# Side-chain replacements in a minibinder against MutT

The target was the protein annotated as DNA mismatch repair protein MutT, from an Acidimicrobiaceae bacterium.

Target sequence: MTVESKERPECIEAAGGVVTDLSKGKPRYLLIHRPRYDDWSLPKGKLNRAEKHRDAALREVKEETGFVCDVLARLSPVNYITPNGNPKQVKYWLMEARGGEFVRNDEVDAVTWVKRSKALTMLTHVHDQAVLVEAHLLIKELGRQAKNETDD

The site combined a helical face, bearing both hydrophobic and charged side chains, with a neighbouring stretch of strand and loop.

Starting minibinder, 90 residues: MDEARFELIERIFRRYLDRVLEEAERTGIDEEEVRHAFAVILLILVQGNLEEGLRKLYEYLRSQSKPNSEYYRRVLRILERFGILEELEQ

The two are predicted to dock like this:
Amino acid sequence: MTVESKERPECIEAAGGVVTDLSKGKPRYLLIHRPRYDDWSLPKGKLNRAEKHRDAALREVKEETGFVCDVLARLSPVNYITPNGNPKQVKYWLMEARGGEFVRNDEVDAVTWVKRSKALTMLTHVHDQAVLVEAHLLIKELGRQAKNETDD
Amino acid sequence: MDEARFELIERIFRRYLDRVLEEAERTGIDEEEVRHAFAVILLILVQGNLEEGLRKLYEYLRSQSKPNSEYYRRVLRILERFGILEELEQ
Repeated sequence: MTVESKERPECIEAAGGVVTDLSKGKPRYLLIHRPRYDDWSLPKGKLNRAEKHRDAALREVKEETGFVCDVLARLSPVNYITPNGNPKQVKYWLMEARGGEFVRNDEVDAVTWVKRSKALTMLTHVHDQAVLVEAHLLIKELGRQAKNETDD
Repeated sequence: MDEARFELIERIFRRYLDRVLEEAERTGIDEEEVRHAFAVILLILVQGNLEEGLRKLYEYLRSQSKPNSEYYRRVLRILERFGILEELEQ
């Protein structure tokens, strides 16, 4: 007997980061290369059991890129359909790298630090490109707010 | 990607984005959603294919999940109020 099973598709929950280096003039962004998909993307991964999204984002960034980061701000969640037809939501945070180093691993075989314009040409997926531009707009806003504050 | 075009479009949009963010705070729309919508618009317009970009923007806004549909209607109304949609139609 088959019961009618029209239920909402399972939603994959993931978290990631737009990782930045703000120590030089223009911001640089950390992109990852995934050999399985032959693509350039933003670091992200699925949540562990009972894990909060923000913690997952920091953990996944560390696991995939080797960098330990501070969170600067929340970015908009991204919702899309995977190639397998599953809905997926990724929550992103704007992050600043504090230290660490990349070590090649099974999911990621290369990372690169690039400015916004190069990042937009390298990123394979439009939803990653949109989050990167959102991060850019927020970074400029935060910089203007810091300059507009009165002395210290 | 055309950096000069990106910077020009961003400069034009900055005034509108700042105003929309102020209104979003007062009306309960999440600032990151507004900023993301403007990011999508900016990304599309920089590519230079206006018709395709407008179609993708419209499809993106209509495809948002049910919890966000009210917010996107508000964003569309704000864009219309400031004449951005009319400028894009020319």

Every contact and outcome below was computed from predicted structures, and none was measured. Each mutant was made from the template, meaning the best design at that point. Residues belong to the binder unless assigned to the target.

## Mutant 1: Glu7Asp and Leu17Lys

In helix 1, Glu7 grazed target Lys26, and Leu17 rested against target Leu137. Predicted binding with these replacements improved, and the mutant became the template.

The binder shifted, and both Asp7 and Glu10 formed salt bridges to target Arg116, while Lys17 had no lasting contact. Better charge pairing may have outweighed the lost leucine contact, though neither replacement was tested alone.

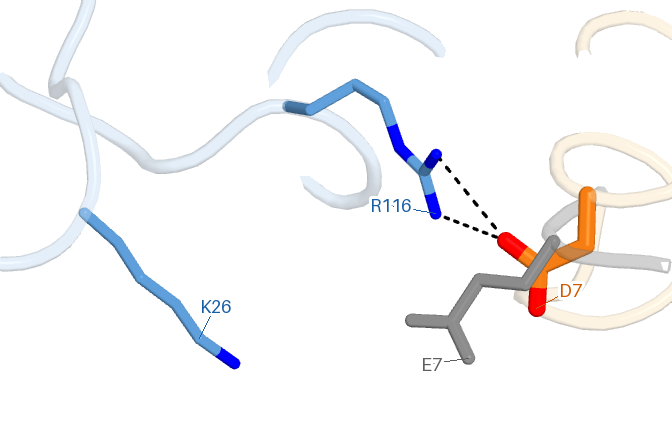
Glu7Asp with target Lys26 and Arg116, showing the old side chain in gray, the new in orange and target residues in blue. The close-ups each come from a single predicted structure, whose polar contacts are dashed; the text goes by what most predictions agree on, which may be fewer bonds.

## Mutant 2: Arg35Asn and His36Tyr

In helix 2, Arg35 formed a salt bridge with target Glu134, and His36 lay against target Val78 and His127. The entry for this pair was a large predicted regression from the template.

The mutant could not be placed reliably on the target. Losing the positive charge, enlarging the ring, or both could have been responsible.

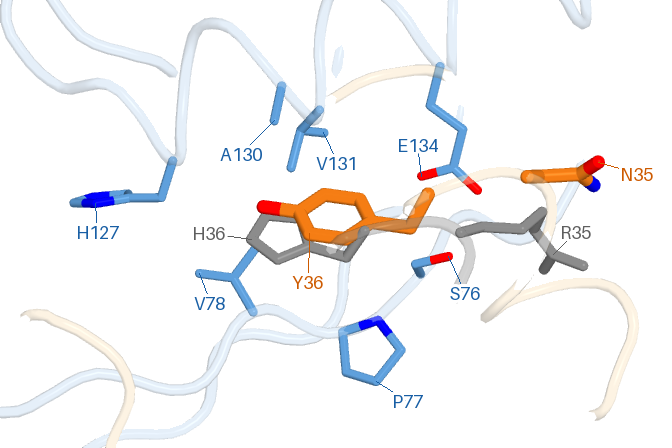
Arg35Asn and His36Tyr near target Val78, His127 and Glu134.

## Mutant 3: Phe6Ile and Glu89Ala

Phe6 in helix 1 touched target Arg116, Ser117 and Leu120; Glu89 in helix 5 had no regular target partner. The computed outcome for engagement of the target was a large improvement, and both replacements were carried forward.

Ile6 kept the same neighbours, Ala89 stayed off the interface, and Glu33 gained a hydrogen bond to target Asn79. A compact, branched side chain may have fitted better than the ring, but an effect of removing the charge at position 89 could not be excluded.

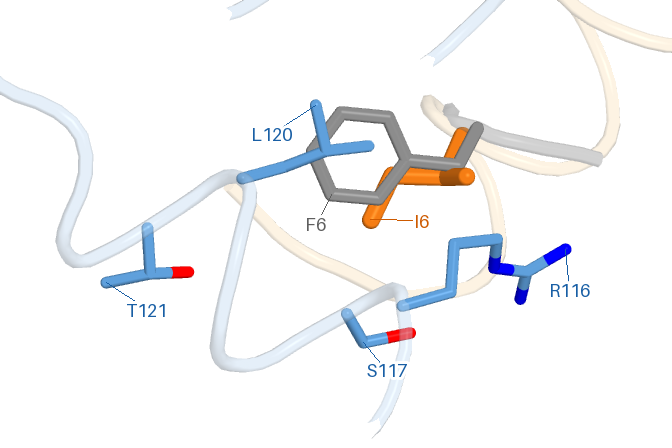
Phe6Ile with target Arg116, Ser117, Leu120 and Thr121.

## Mutant 4: Ile6Leu and Arg14Lys

Ile6 sat against target Arg116, Ser117 and Leu120, while Arg14, further along helix 1, lay near the like charge of target Arg144. Modelled binding with this pair worsened, so the template stood.

Leu6 met the same residues, and Lys14 touched target Leu137 without escaping the like charge. The Glu3 hydrogen bond to target Ser117 and the Arg35 salt bridge to target Glu134 disappeared, suggesting that even conservative replacements could disturb polar contacts elsewhere.

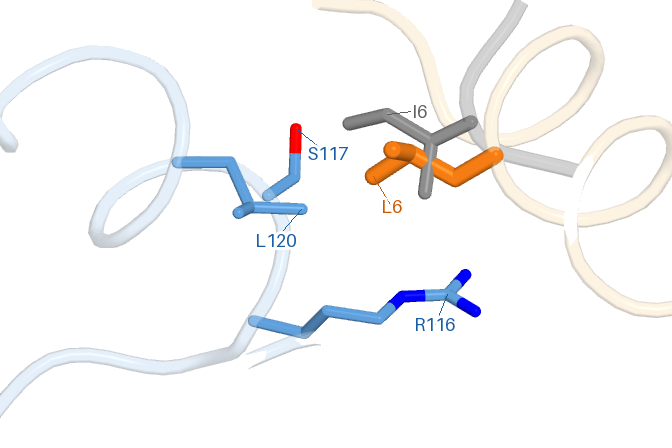
Ile6Leu with target Arg116, Ser117 and Leu120.

## Mutant 5: Met1Ile and Ile9Lys

The terminal Met1 brushed target Thr121, and Ile9 in helix 1 just reached target Val133. Against the target, this mutant registered a steep predicted regression and was dropped.

No dependable binding geometry emerged. Lys9 may have brought a charge too near a hydrophobic surface, although its effect was not separated from that of Ile1.

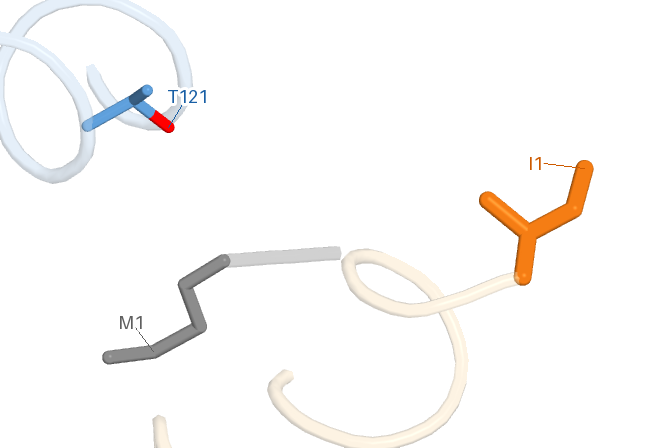
Met1Ile near target Thr121, with the mutant laid onto the template's pose.

## Mutant 6: Ala39Glu and Leu43Phe

In helix 2, Ala39 faced target Ala130, and Leu43 nestled among target Val126, Gln129, Ala130 and Val133. The expected result for target engagement was a heavy loss, leaving the template in place.

The binder's position became uncertain. Both replacements added bulk, and one added charge, where closely packed helices probably had little room for either.

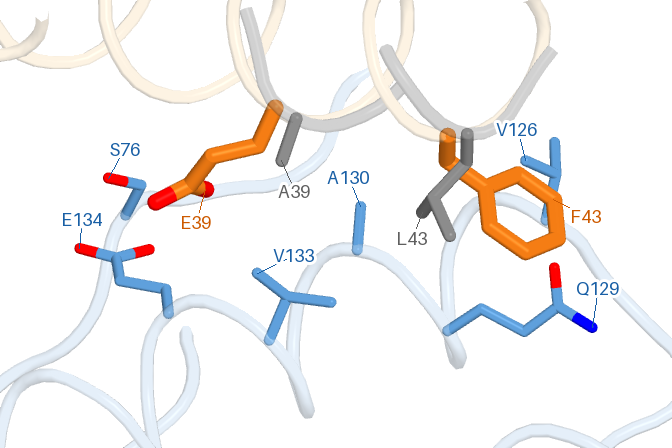
Ala39Glu and Leu43Phe laid onto the template's pose, near target Val126, Gln129, Ala130 and Val133.

## Mutant 7: Met1Leu and Val40Ile

Met1 lightly touched target Thr121, and Val40 in helix 2 met target Val126. Predicted binding with these replacements worsened sharply, and neither was kept.

Leu1 made a backbone hydrogen bond to target Thr121, and Ile40 additionally reached target His127 and Ala130. Glu32 gained a backbone hydrogen bond to target Ser76, while Glu33 lost its bond to target Asn79. The larger Ile40 may have nudged helix 2, but the contacts did not explain so large a loss.

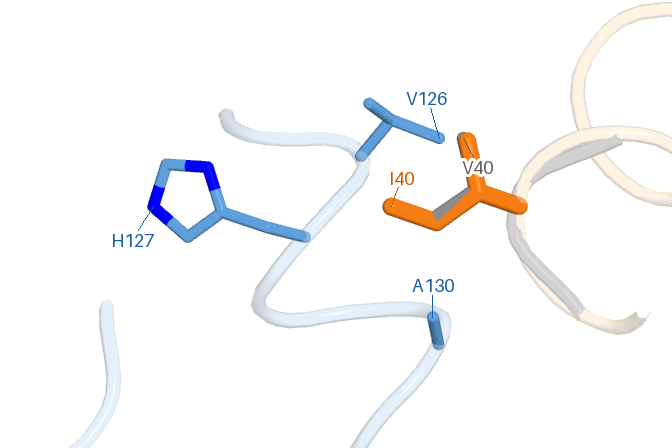
Val40Ile with target Val126, His127 and Ala130.

## Mutant 8: Tyr60Phe and Asn68Leu

Tyr60 in helix 3 touched target Val126 and hydrogen-bonded to target His127; Asn68 in helix 4 skimmed target Asn79 and Tyr80. The entry here was a predicted improvement, and this mutant became the template.

Phe60 lay against both former partners without the hydrogen bond, and Leu68 settled onto target Asn79 and Tyr80. Fuller nonpolar packing was a plausible reason, with either replacement possibly contributing. Arg14 also came near the like charge of target Lys140.

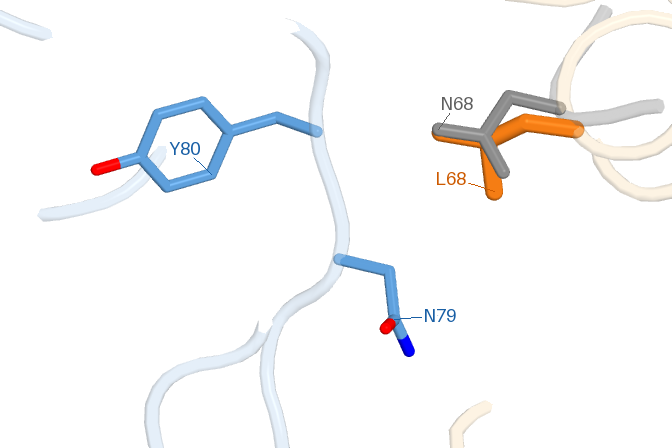
Asn68Leu with target Asn79 and Tyr80.

## Mutant 9: Arg14Gln and Glu32Asp

Arg14 touched target Leu137 close to target Lys140. Glu32, in the loop before helix 2, formed a salt bridge with target Arg74 and touched target Pro77. The computed outcome for engagement was essentially no change, and the template was retained.

Gln14 made only glancing contacts, and the shorter Asp32 kept the proline contact but lost the salt bridge. Neither that attraction nor the repulsion at position 14 appeared decisive.

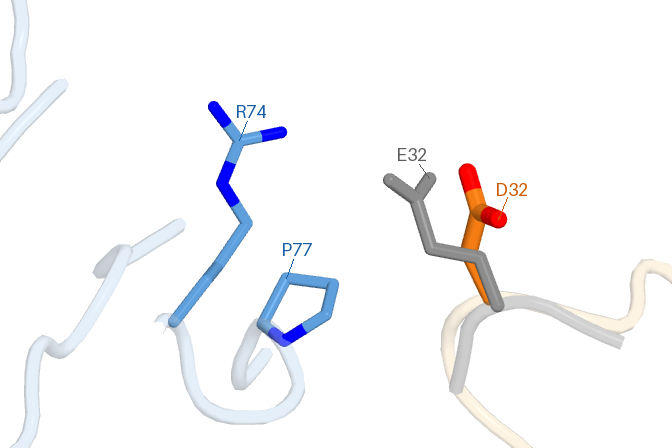
Glu32Asp with target Arg74 and Pro77.

## Mutant 10: Ile9Val and Glu32Asp

Ile9 had marginal contact with target Val133, and Glu32 engaged target Arg74 and Pro77. Modelled binding with this pair held about level, and the template stayed.

Val9 sat more firmly on target Val133, His36 reached target Ala130, and Asp32 again lacked the salt bridge. Position 9 apparently tolerated a smaller hydrophobic side chain.

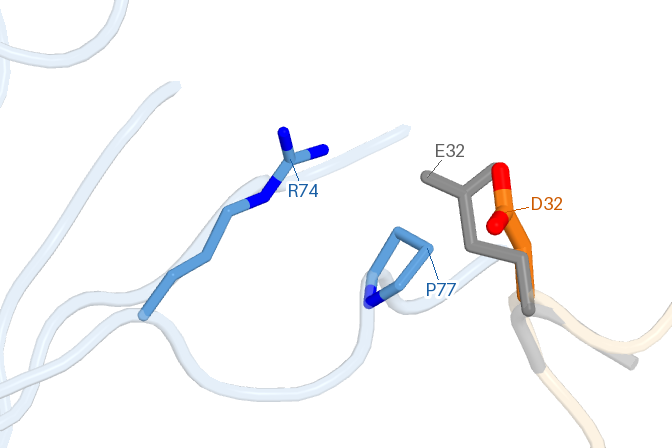
Glu32Asp beside target Arg74 and Pro77.

## Mutant 11: Glu32Asp and Gly48Gln

Glu32 paired with target Arg74 beside target Pro77, whereas the loop residue Gly48 had no persistent target contact. The prediction was entered as no real change, and the mutant was not adopted.

Gln48 stayed off the interface, and Met1 picked up target Leu120. The salt bridge had now been lost in three backgrounds without evident cost, perhaps because water competed for those charges.

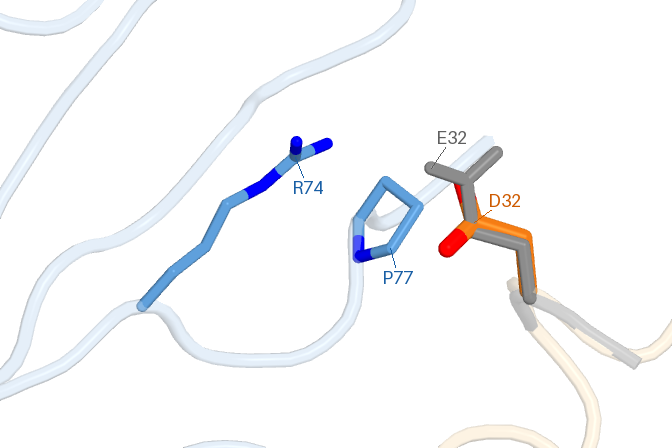
Glu32Asp shown against target Arg74 and Pro77.

## Mutant 12: Ile6Trp and Glu10Tyr

Ile6 contacted target Arg116, Ser117 and Leu120. Glu10 bridged the charges of target Arg116 and Lys140 and touched target Leu137. The outcome for predicted engagement was a large loss, and the pair was discarded.

Trp6 exchanged target Ser117 for target Val133, while Tyr10 lay against target Leu137 and Lys140 with no salt bridges. Lost charge pairing and added bulk at position 6 were both plausible causes.

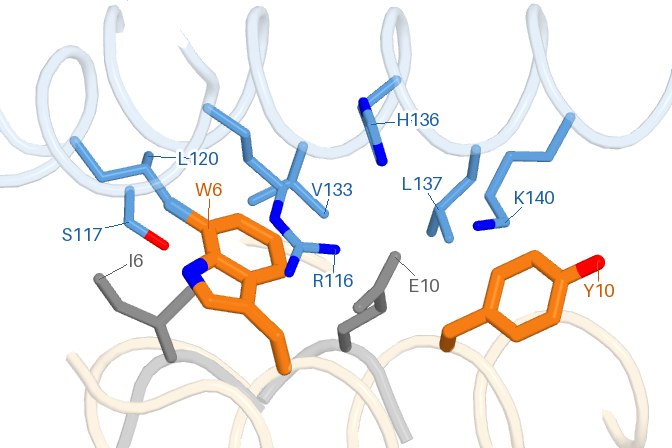
Ile6Trp and Glu10Tyr near target Arg116, Leu120, Val133, Leu137 and Lys140.

## Mutant 13: Ala39Gln and Leu43Ile

Ala39 and Leu43 shared target Ala130, with Leu43 also covering target Val126, Gln129 and Val133. Computed binding with these replacements worsened, so the template remained.

Gln39 extended to target Val133, Ile43 let go of it, and Glu33 lost its hydrogen bond to the backbone of target Asn79. The longer side chain at 39 or the altered branching at 43 may have changed how helix 2 sat.

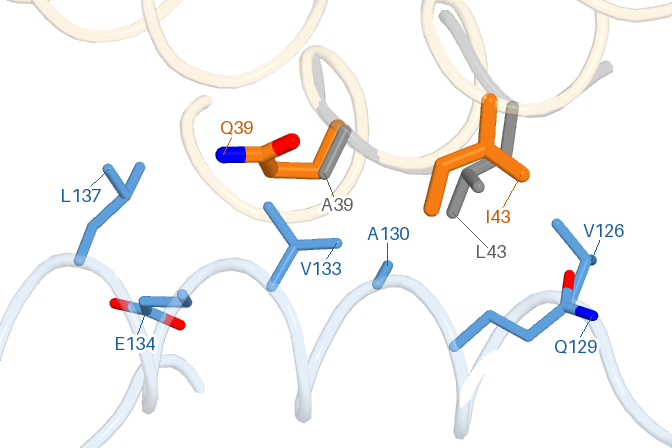
Ala39Gln and Leu43Ile near target Val126, Gln129, Ala130 and Val133.

## Mutant 14: Asp30Ser and Leu88Ile

Neither Asp30, in a loop, nor Leu88, in helix 5, consistently touched the target. This entry showed no appreciable predicted change from the template, which was kept.

Ser30 and Ile88 likewise stayed clear of the target, which probably explained their small effect.

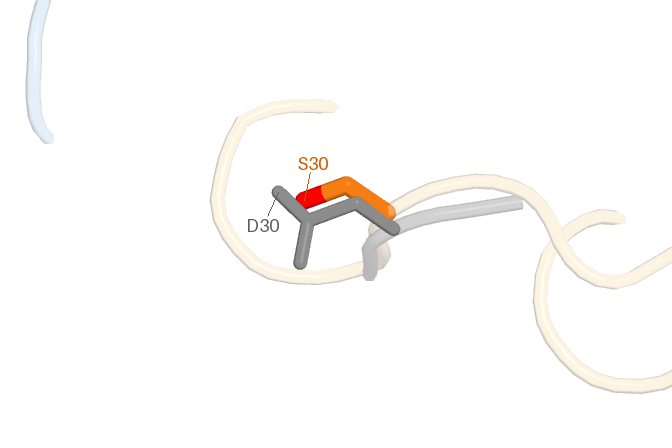
Asp30Ser, with no target residue near enough to draw.

## Mutant 15: Phe13Leu and Glu33Pro

Phe13 in helix 1 covered target Val133 and Leu137. Glu33, at the start of helix 2, hydrogen-bonded to target Asn79, including its backbone. The modelled outcome for engagement was roughly no change, and neither replacement was carried forward.

Leu13 retained only target Leu137, Pro33 merely brushed target Pro77 and Asn79, and Arg35 lost its salt bridge. Proline is often tolerated at the start of a helix, but the contacts did not show why these losses cost so little.

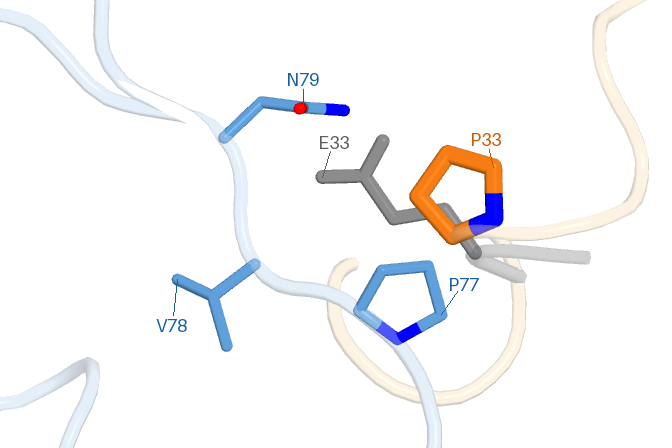
Glu33Pro with target Pro77, Val78 and Asn79.

## Mutant 16: Glu3Val and Leu43Val

Glu3 in helix 1 made a salt bridge to target Arg116 and a hydrogen bond to target Ser117; Leu43 spanned target Val126, Gln129, Ala130 and Val133. Predicted binding with this pair roughly held, and the template was unchanged.

Val3 lost both polar bonds, and Val43 kept only target Val126 and Gln129. However, His36 and Val40 reached target Ala130, and Ile44 met target Val126, so neighbours may have compensated for the smaller side chain.

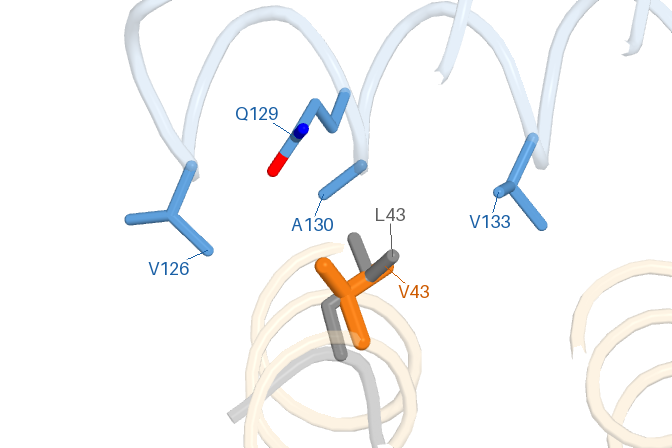
Leu43Val with target Val126, Gln129, Ala130 and Val133.

## Mutant 17: Glu3Thr and Leu43Phe

Glu3 engaged target Arg116 and Ser117, and Leu43 occupied the patch around target Ala130. The entry for this mutant was a large computed regression, and it was set aside.

Thr3 only grazed target Ser117. Phe43 left target Val126 and Ala130 and reached target Leu120, while Glu33 lost its bond to the backbone of target Asn79. Since Glu3 had been dispensable in the preceding mutant, a poorly fitting ring was the likelier cause.

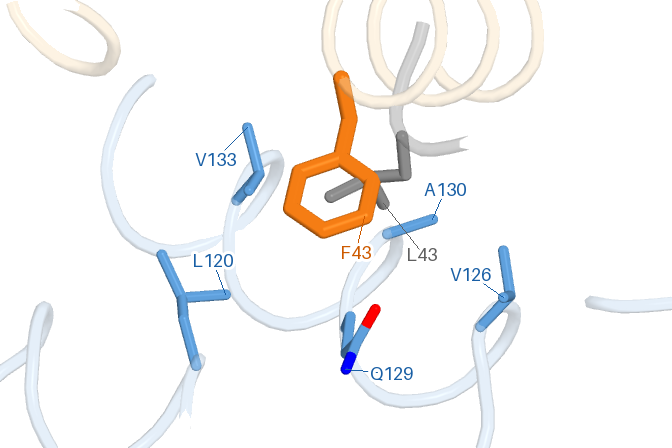
Leu43Phe with target Leu120, Val126, Gln129, Ala130 and Val133.

## The final design

Mutant 8 was the best design overall, carrying Phe6Ile, Glu7Asp, Leu17Lys, Tyr60Phe, Asn68Leu and Glu89Ala. Its predicted binding was far better than that of the starting design, and its interface was modelled with confidence.

Final sequence: MDEARIDLIERIFRRYKDRVLEEAERTGIDEEEVRHAFAVILLILVQGNLEEGLRKLYEFLRSQSKPLSEYYRRVLRILERFGILEELAQ

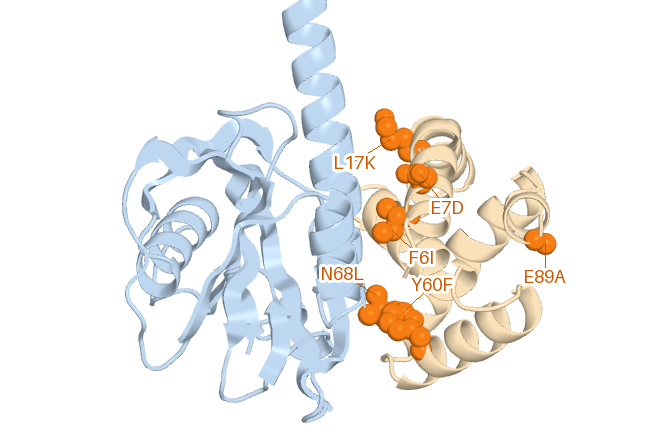
The final complex, with the target pale blue, the binder pale orange and side chains that differ from the start as orange spheres.

## What this target wants from a binder

The predictions favored a close-fitting helix 2 over target Val126, Ala130 and Val133, with small Ala39 and Val40 and an aliphatic residue at 43, where leucine served and valine was tolerated. Alongside, His36 met target Val78 and His127. The best design extended this packing with Phe60 on target Val126 and His127, and Leu68 on target Asn79 and Tyr80.

On helix 1, they favored compact, hydrophobic Ile6 beside target Leu120, and acidic residues at 7 and 10 facing target Arg116, with Glu10 also reaching target Lys140. The polar contacts of Glu3, Glu32, Glu33 and Arg35 seemed less essential, since each vanished in a mutant whose predicted binding held.

The changes to avoid were those found in disfavored mutants: aromatic bulk at 6 or 43, larger side chains at 39 or 40, lysine at 9, loss of the acid at 10, and Arg35Asn combined with His36Tyr. Because all replacements came in pairs, these preferences for individual positions remained inferences.